# Shaping a minibinder against ribosome-binding factor A

A leucine juts from a strand of ribosome-binding factor A, offering a partner a nonpolar knob beside a stretch of backbone available for hydrogen bonds. This strand and the helices around it form the site for a 64-residue minibinder with four helices.

Target sequence: MSVDRITRLNALLQRELGQLVVTYVAPEMPGVLITITGVRVASNLRSATVFFSVYGTDAEDQSEKVLALLQKKRALLQSAIATKVLMKYTPVLRFKYDATPARADRVMEILAELQLSEQDSEHNV

Starting binder: SLGLLLNAANNARLAGDIKEARRYYKAFIKEASNPEEREKFKKALGDPELAQRYIDVIEKMLKQ

Structure prediction before any mutation:
């Protein structure tokens, strides 16, 4: 399996899981912000590690509750992926907390920097 | 809700869907003009100053 195919699948699954988390998970945890920061599909395509982060008051304490909720919804998320992504097998999802973007101020700084790339792409059309 | 719109925007941005992310951020700011929605967001986060900081940063970002 080529590295380019796995990289594209990682990006596609990150996009789809991010949308599914907003639909099926975030409404049960209104006091935190939950983001999918990466997906790493195994080379055999049978499993995927899904990295998530949590922002908000007491984010690290809340991360254990978010992890438990993600695990509870695993089958739902796997079924939804199977309907949205063309794959031979639906990978088994393993969730891992990503502590790197724990601070709200750091997230806001990154948001401010990303606004410039959108304007550049419009000028090339 | 503001929290859900912000969740959607953040996840789209991290996935590289910058145009989708901007659409959700714009929807977030439009909804934040409603004082009742702002209060719900501030209470949900449990930190009104952090909640206001999110609103201010996103407004600044969209004016670019």
């Amino acid at each position: 399996m080529s590295v380019d195919r796995i990289t594209r699948l990682n990006a596609l699954l990150q996009r789809e899981l991010g949308q599914l988390v907003v639909t099926y998970v975030a409404p049960e945890m209104p006091g935190v912000l939950i983001t999918i920061t990466g997906v790493r599909v195994a080379s055999n395509l049978r499993s995927a590690t899904v990295f998530f982060s949590v922002y908000g008051t007491d984010a690290e304490d809340q991360s254990e509750k978010v992890l438990a909720l993600l695990q509870k919804k695993r089958a739902l998320l796997q079924s939804a992926i199977a309907t949205k992504v063309l794959m031979k097998y639906t990978p088994v999802l393993r969730f891992k907390y990503d502590a790197t973007p724990a601070r709200a101020d750091r997230v806001m700084e990154i948001l401010a920097e990303l606004q410039l790339s959108e304007q550049d792409s419009e000028h090339n059309v | 809700s503001l929290g859900l719109l912000l969740n959607a925007a953040n996840n789209a941005r991290l996935a590289g869907d910058i145009k989708e992310a901007r659409r959700y951020y714009k929807a977030f700011i439009k909804e934040a003009s409603n004082p009742e929605e702002r209060e719900k967001f501030k209470k949900a986060l449990g930190d009104p100053e952090l909640a206001q900081r999110y609103i201010d940063v996103i407004e600044k970002m969209l004016k670019q």

All structures and outcomes here are model predictions, and none has been tested by experiment. Each candidate adds mutations to the current lead, the best binder so far, and is compared with it.

At the start, binder helix 1 lies against that leucine, target L33, while binder N7 and N11 hydrogen-bond to the strand's backbone. Binder helices 1, 2 and 4 also meet the target's C-terminal helix.

## The strand and its neighboring helices

The first candidate combines N7→A, Y54→V and V57→K. One would expect it to bind far more weakly than the starting design. Originally, binder N7 bonds to the backbone of target I34, binder Y54 rests on target L33 and M108, and binder V57 also meets that methionine. The mutations remove an amide, shrink a ring and put a charge at a nonpolar contact. Any of these could hurt, but the model finds no reliable placement to examine.

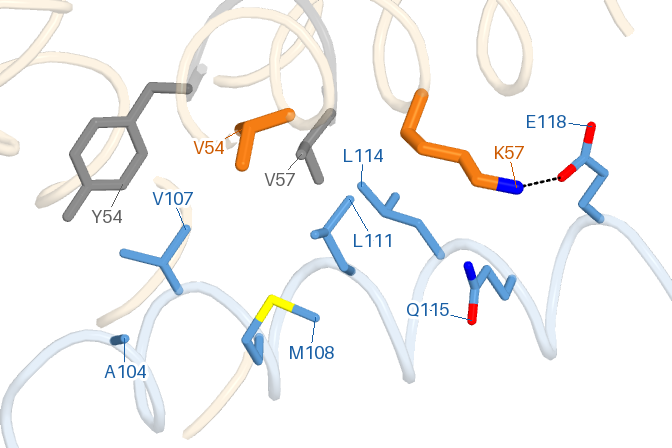
Binder Y54→V and V57→K near target V107, M108 and L111, with old side chains gray, new ones orange and target residues blue. Only one of the repeated predictions is pictured each time, with dashes for its possible hydrogen bonds; a bond that most other predictions lack is treated as absent in the text.

Here is the deal with A8→V and Y25→W: predicted binding is much worse. Binder A8 sits against target V22, and binder Y25 against target L111, but their replacements cannot be placed with confidence. Valine branches close to the backbone and suits a helix less well than alanine, while tryptophan may need more room than tyrosine.

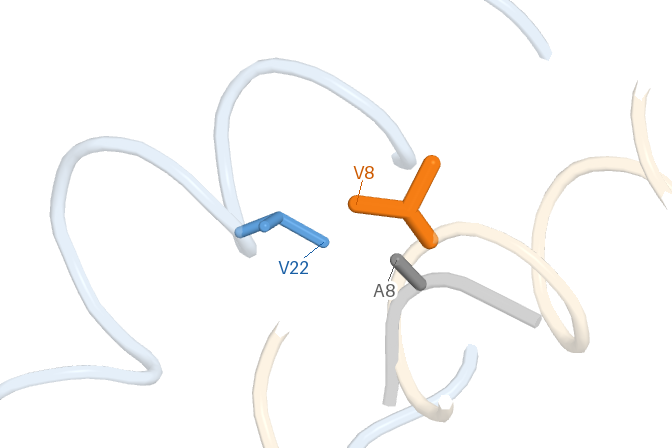
Binder A8→V beside target V22.

In the model, L14→K, I18→L and L45→G appear to compromise binding severely, leaving no convincing complex. In the current lead, binder L14 touches target T35, binder I18 has no steady partner, and the backbone of binder L45 bonds to target T57. Lysine may bring an unwelcome charge, and flexible glycine could weaken binder helix 3.

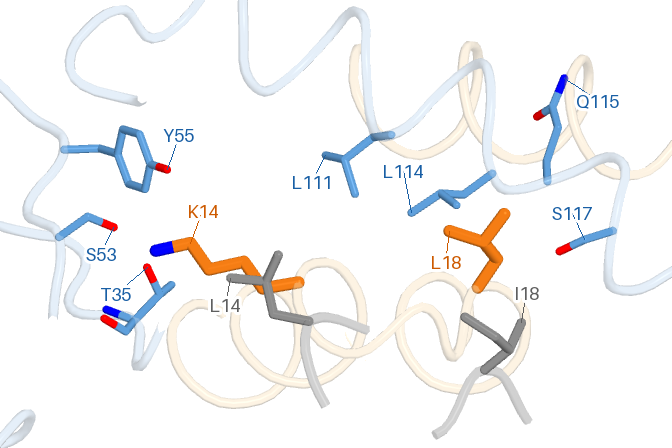
Binder L14→K and I18→L, laid onto the earlier design's pose, with target T35, Y55, L111 and L114.

The binder next receives R13→Y and L45→F. What follows is a predicted gain in binding, and this candidate becomes the current lead. Binder R13 lay against target L111 and L114; the tyrosine instead covers target I110, E113 and L114 and hydrogen-bonds to the glutamate. Binder position 45 trades its backbone bond to target T57 for packing against target L33 and G56. Both rings plausibly help by covering exposed surface, though their shares cannot be separated. Binder helix 4 also gains contacts with target V107, M108 and L111.

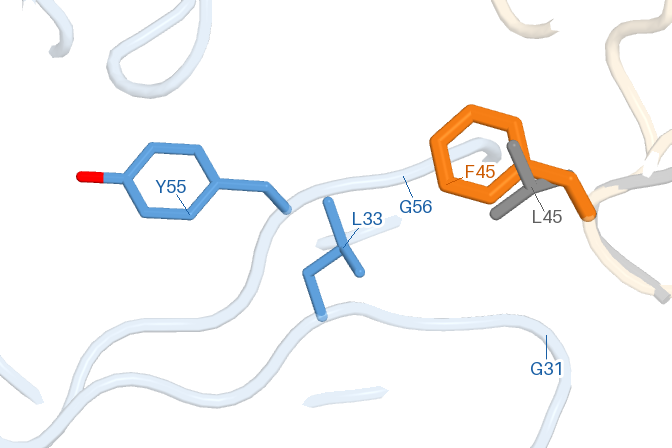
Binder L45→F among target G31, L33, Y55 and G56.

With N7→I, Y13→W and A15→L, the binder's modelled hold loosens sharply, and its position becomes uncertain. Isoleucine has no amide to bond with the backbone of target I34, and tryptophan lacks the hydroxyl that tyrosine can offer target E113. Leucine also adds nonpolar bulk where binder A15 meets the charged target R15.

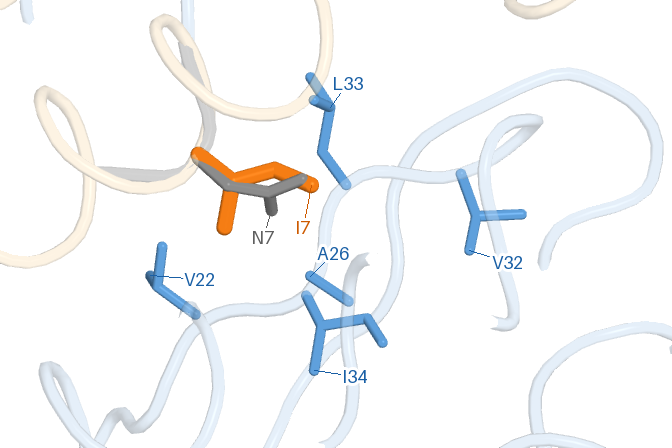
Binder N7→I, laid onto the earlier design's pose, near target V22, L33 and I34.

The pairing of D17→R and F45→M seems to hurt predicted binding. Binder D17 forms a salt bridge with target R15, and arginine replaces that attraction with two neighboring positive charges. Binder M45 still touches target L33, adds target Y55 and regains the backbone bond to target T57. The charge reversal is therefore the likelier cause, although it is not tested alone.

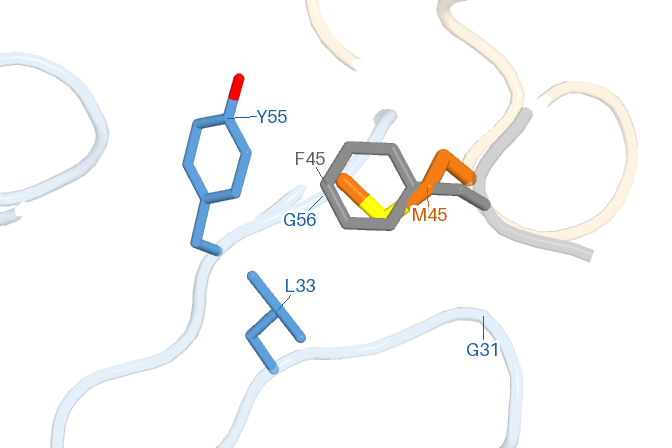
Binder F45→M near target L33, Y55 and G56.

One would expect the candidate with A8→I and F45→I to bind much more weakly than the current lead. No dependable arrangement emerges. Both mutations put a β-branched residue into a helix, one facing target V22 and the other replacing the ring on target L33 and G56. Poorer helix formation and lost packing are both possible explanations.

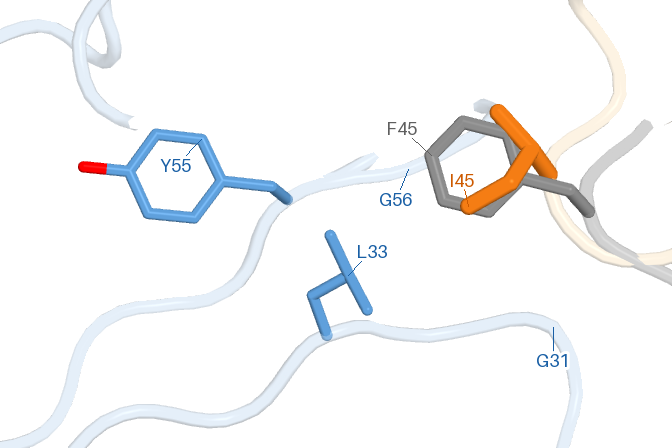
Binder F45→I near target G31, L33 and G56.

## The target's C-terminal region and the rim of the site

The story with N34→K and M61→K is better predicted binding, and both are carried into the current lead. Binder position 34 has no lasting target contact before or after. Binder M61 rested on target L111 and L114, whereas lysine bonds to the backbone of target L111, A112 and L114 and touches target L116. An amino group suits the carbonyl oxygens exposed where a helical stretch ends, which may explain the gain. Binder R22 and Y25 now reach target L116 too.

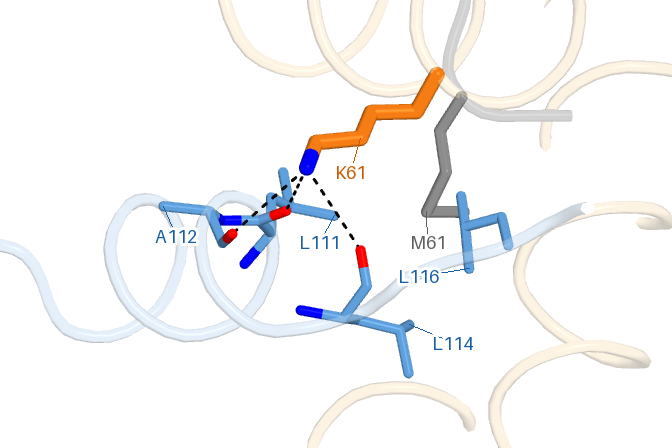
Binder M61→K beside target L111, A112, L114 and L116.

By the calculation, A8→L, L14→Y and K61→R appear roughly neutral together, so the current lead stays. Binder L8 still meets target V22, which suggests that size alone is no obstacle there. Binder Y14 keeps target T35 and exchanges target I110 for T37. Binder R61 gives up the lysine's hydrogen bonds but makes a backbone bond with target Q115. Elsewhere, binder K26 gains a salt bridge to target D120 while binder L4 leaves target A26 and P27, so gains and losses may cancel.

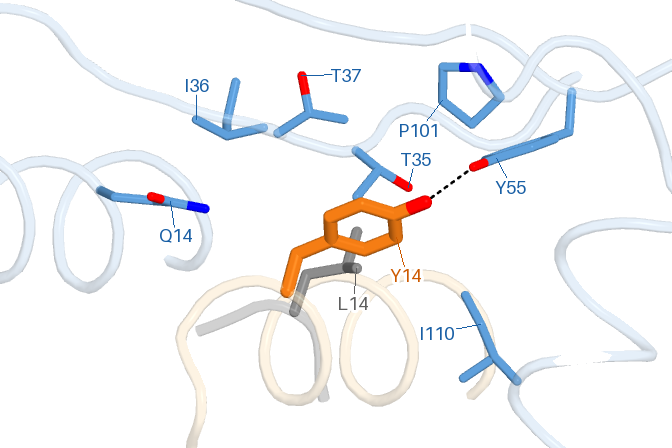
Binder L14→Y with target Q14, T35, T37 and I110.

Binder helix 3 is changed by K40→R and A44→M. The computed result is a large impairment. Position 40 of the binder stays without a steady partner, while methionine settles against target P30 and G31, which alanine only grazed. These local contacts do not explain the decline. The loss of distant bonds, from binder R22 to target Q115 and binder D47 to target T57, suggests a wider shift in fit.

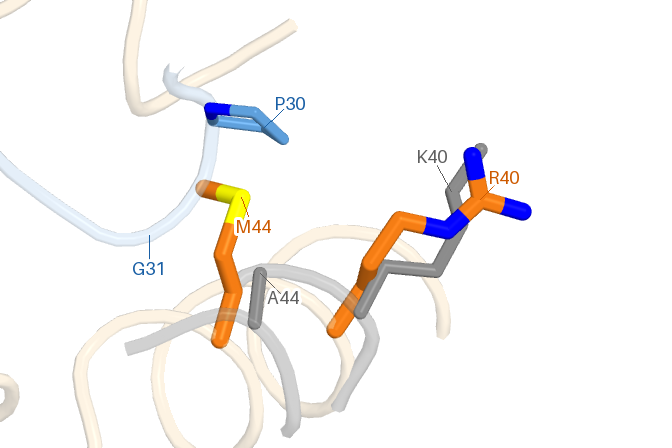
Binder A44→M and K40→R with target P30 and G31.

With A8→N and Y13→M, the predicted grip slackens greatly, and no trustworthy pose remains. Asparagine brings a polar group, and a weak helix former, to the contact with nonpolar target V22. Methionine might still cover target I110 and L114, but cannot reproduce the tyrosine's bond to target E113.

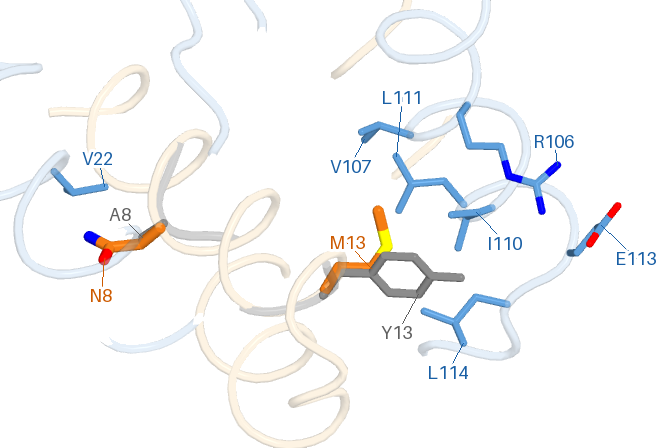
Binder Y13→M and A8→N with target V22, I110, E113 and L114.

The combination of L6→M, R22→F and K61→V seems to weaken binding in the model. Binder position 6 keeps its contact with target L33. Binder F22 meets target E118 but loses the arginine's bond to the backbone of target Q115, and binder V61 retains only a contact with target L111. Losing these hydrogen bonds and packing on target L116, with no new polar pairing in return, may account for the result.

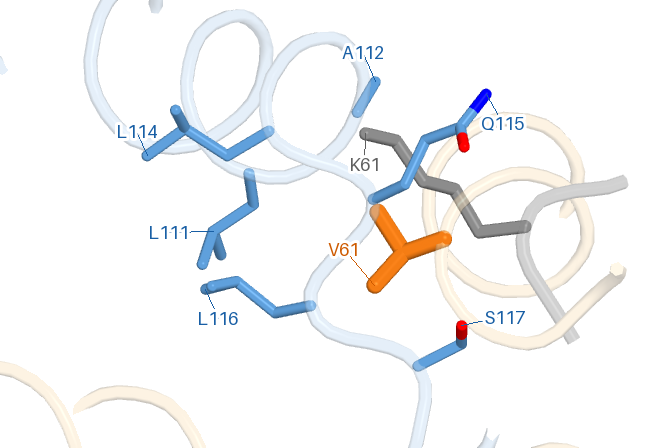
Binder K61→V near target L111, A112, L114 and L116.

One would expect D47→M, I58→E and Q64→F to leave binding far weaker. Binder M47 touches target G56 in place of the backbone bond to target T57, and binder position 64 remains marginal. Binder I58 packed against target L111, a contact that glutamate does not sustain. Because a carboxylate is costly to bury against leucine, this mutation is a reasonable suspect.

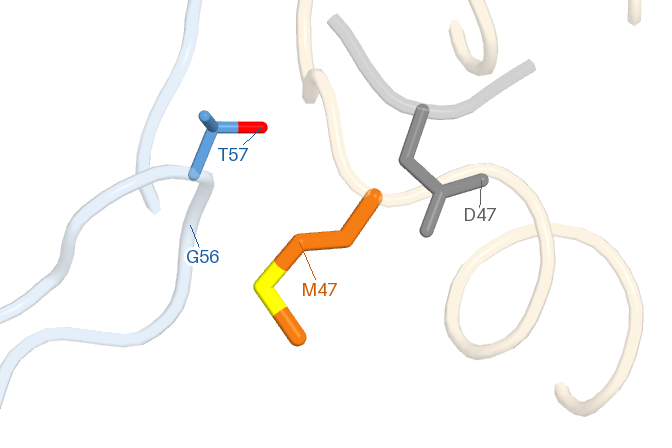
Binder D47→M beside target G56 and T57.

For N10→L, K26→Y and K61→F, the upshot is about the same predicted binding, and none is kept. Binder N10 touched target I110, and leucine extends that contact to target L33, T35 and V107. Binder position 26 only skims the target in either form. Binder F61 leans on target Q115 without the lysine's hydrogen bonds, so added packing at the center may offset losses at the rim.

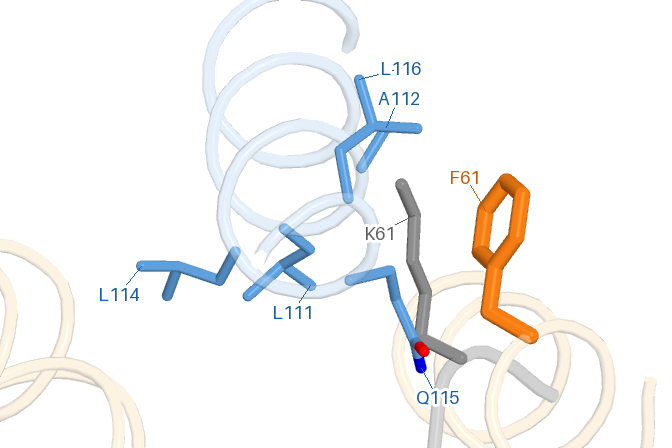
Binder K61→F near target L111, Q115 and L116.

## Polar groups around the nonpolar center

In the prediction, N7→H and L62→Q appear to damage binding badly. Histidine keeps the bond to the backbone of target I34, adds one to target V32 and touches target V22 and A26, so a richer set of contacts need not mean a better design. Meanwhile, binder position 62 largely lets go of target L116, and binder F45 leaves target G56. Those losses or an awkward fit of the histidine could be responsible.

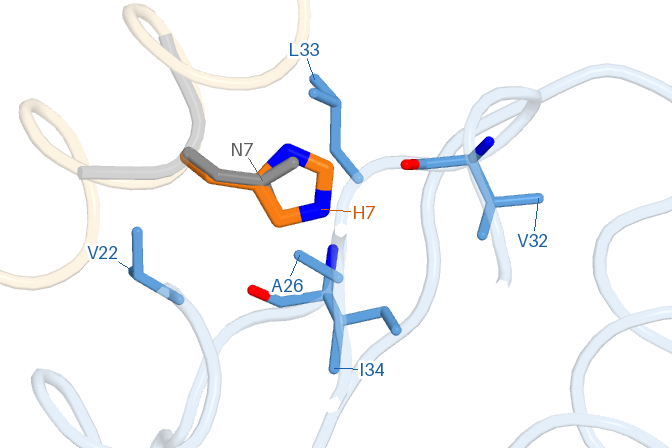
Binder N7→H among target V22, A26, V32, L33 and I34.

Another candidate carries N7→A, L14→R and G46→S. Weaker computed binding follows. Alanine loses the bond to target I34 and only brushes the strand. Binder R14 keeps its contact with target T35 but brings a positive charge close to target R106. Binder S46 gains packing and a backbone bond with target T57, apparently too little to compensate.

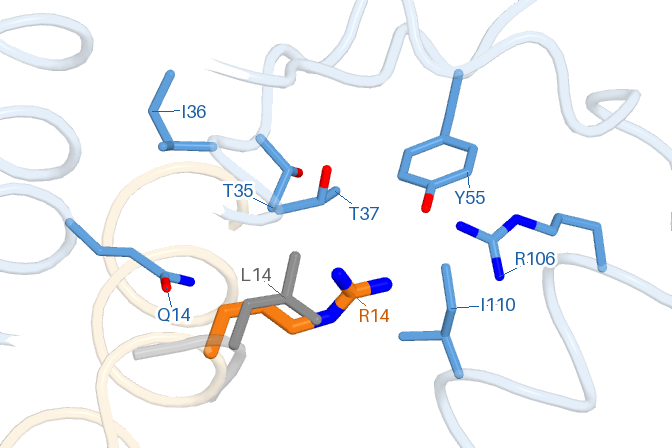
Binder L14→R with target Q14, T35, T37 and R106.

With R53→V and Y54→F, the modelled hold loosens. The short valine scarcely reaches target M108, where arginine had packed, and binder V57 loses that partner too. Phenylalanine stays on target V107 and M108 and gains target Y55 and L111, but leaves target L33 and cannot make the tyrosine's bond to target D105. Both the hydroxyl and the coverage of the methionine may matter.

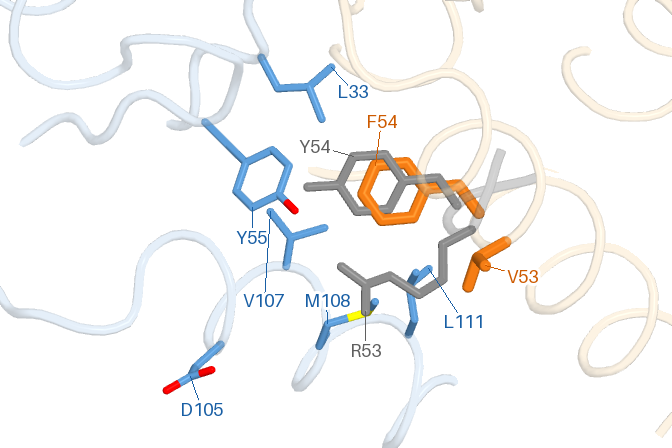
Binder Y54→F and R53→V near target L33, D105, V107 and M108.

The set of L14→N, R22→K and K61→E seems to help predicted binding, and it becomes the current lead. Binder N14 keeps the backbone bond to target Q14 and the contact with target T35. It leaves target I110 but adds hydrogen bonds to target R106 and the backbone of target I36, so a neutral amide appears to suit this polar spot. Binder K22 exchanges target Q115 and L116 for packing on target L114 and a salt bridge with target E118. Binder E61 rests on target L111 and Q115 without the lysine's bonds, which are evidently dispensable in this combination. No single mutation can take the credit.

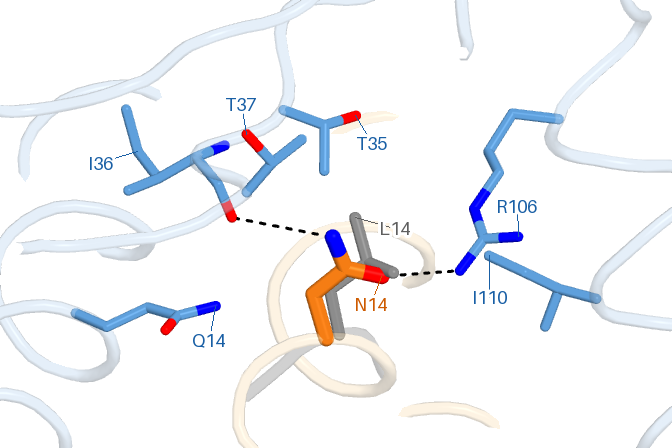
Binder L14→N with target Q14, T35, I36 and R106.

## The interface as a whole

This last candidate is the best overall and is predicted to bind far better than the starting design. It carries R13→Y, L14→N, R22→K, N34→K, L45→F and M61→E.

Final binder: SLGLLLNAANNAYNAGDIKEAKRYYKAFIKEASKPEEREKFKKAFGDPELAQRYIDVIEKELKQ

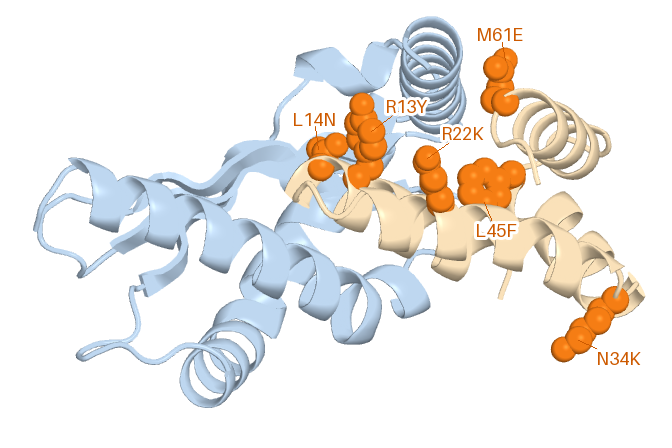
The final complex, with the target pale blue, the binder pale orange and side chains that differ from the start as orange spheres.

Along the target strand, the predictions favor small neutral amides: binder N7, N11 and N14 bond to the backbone at target I34 and I36. They also favor rings at binder positions 13, 45 and 54, with phenylalanine over target L33 and tyrosines that combine packing with bonds to target E113 and D105. Nonpolar binder V57, I58 and L62 cover target M108, L111 and L114. At the edges, the preferred charges are complementary, with binder D17 facing target R15 and binder K22 facing target E118, while binder position 61 accepts several long or large side chains.

The predictions disfavor replacing binder N7, placing a positive charge at binder position 14 or 17, putting a β-branched or polar residue at binder position 8, and making the nonpolar contacts in and just after binder helix 4 polar. Because the mutations come in groups, each of these preferences is an inference from the combinations tried.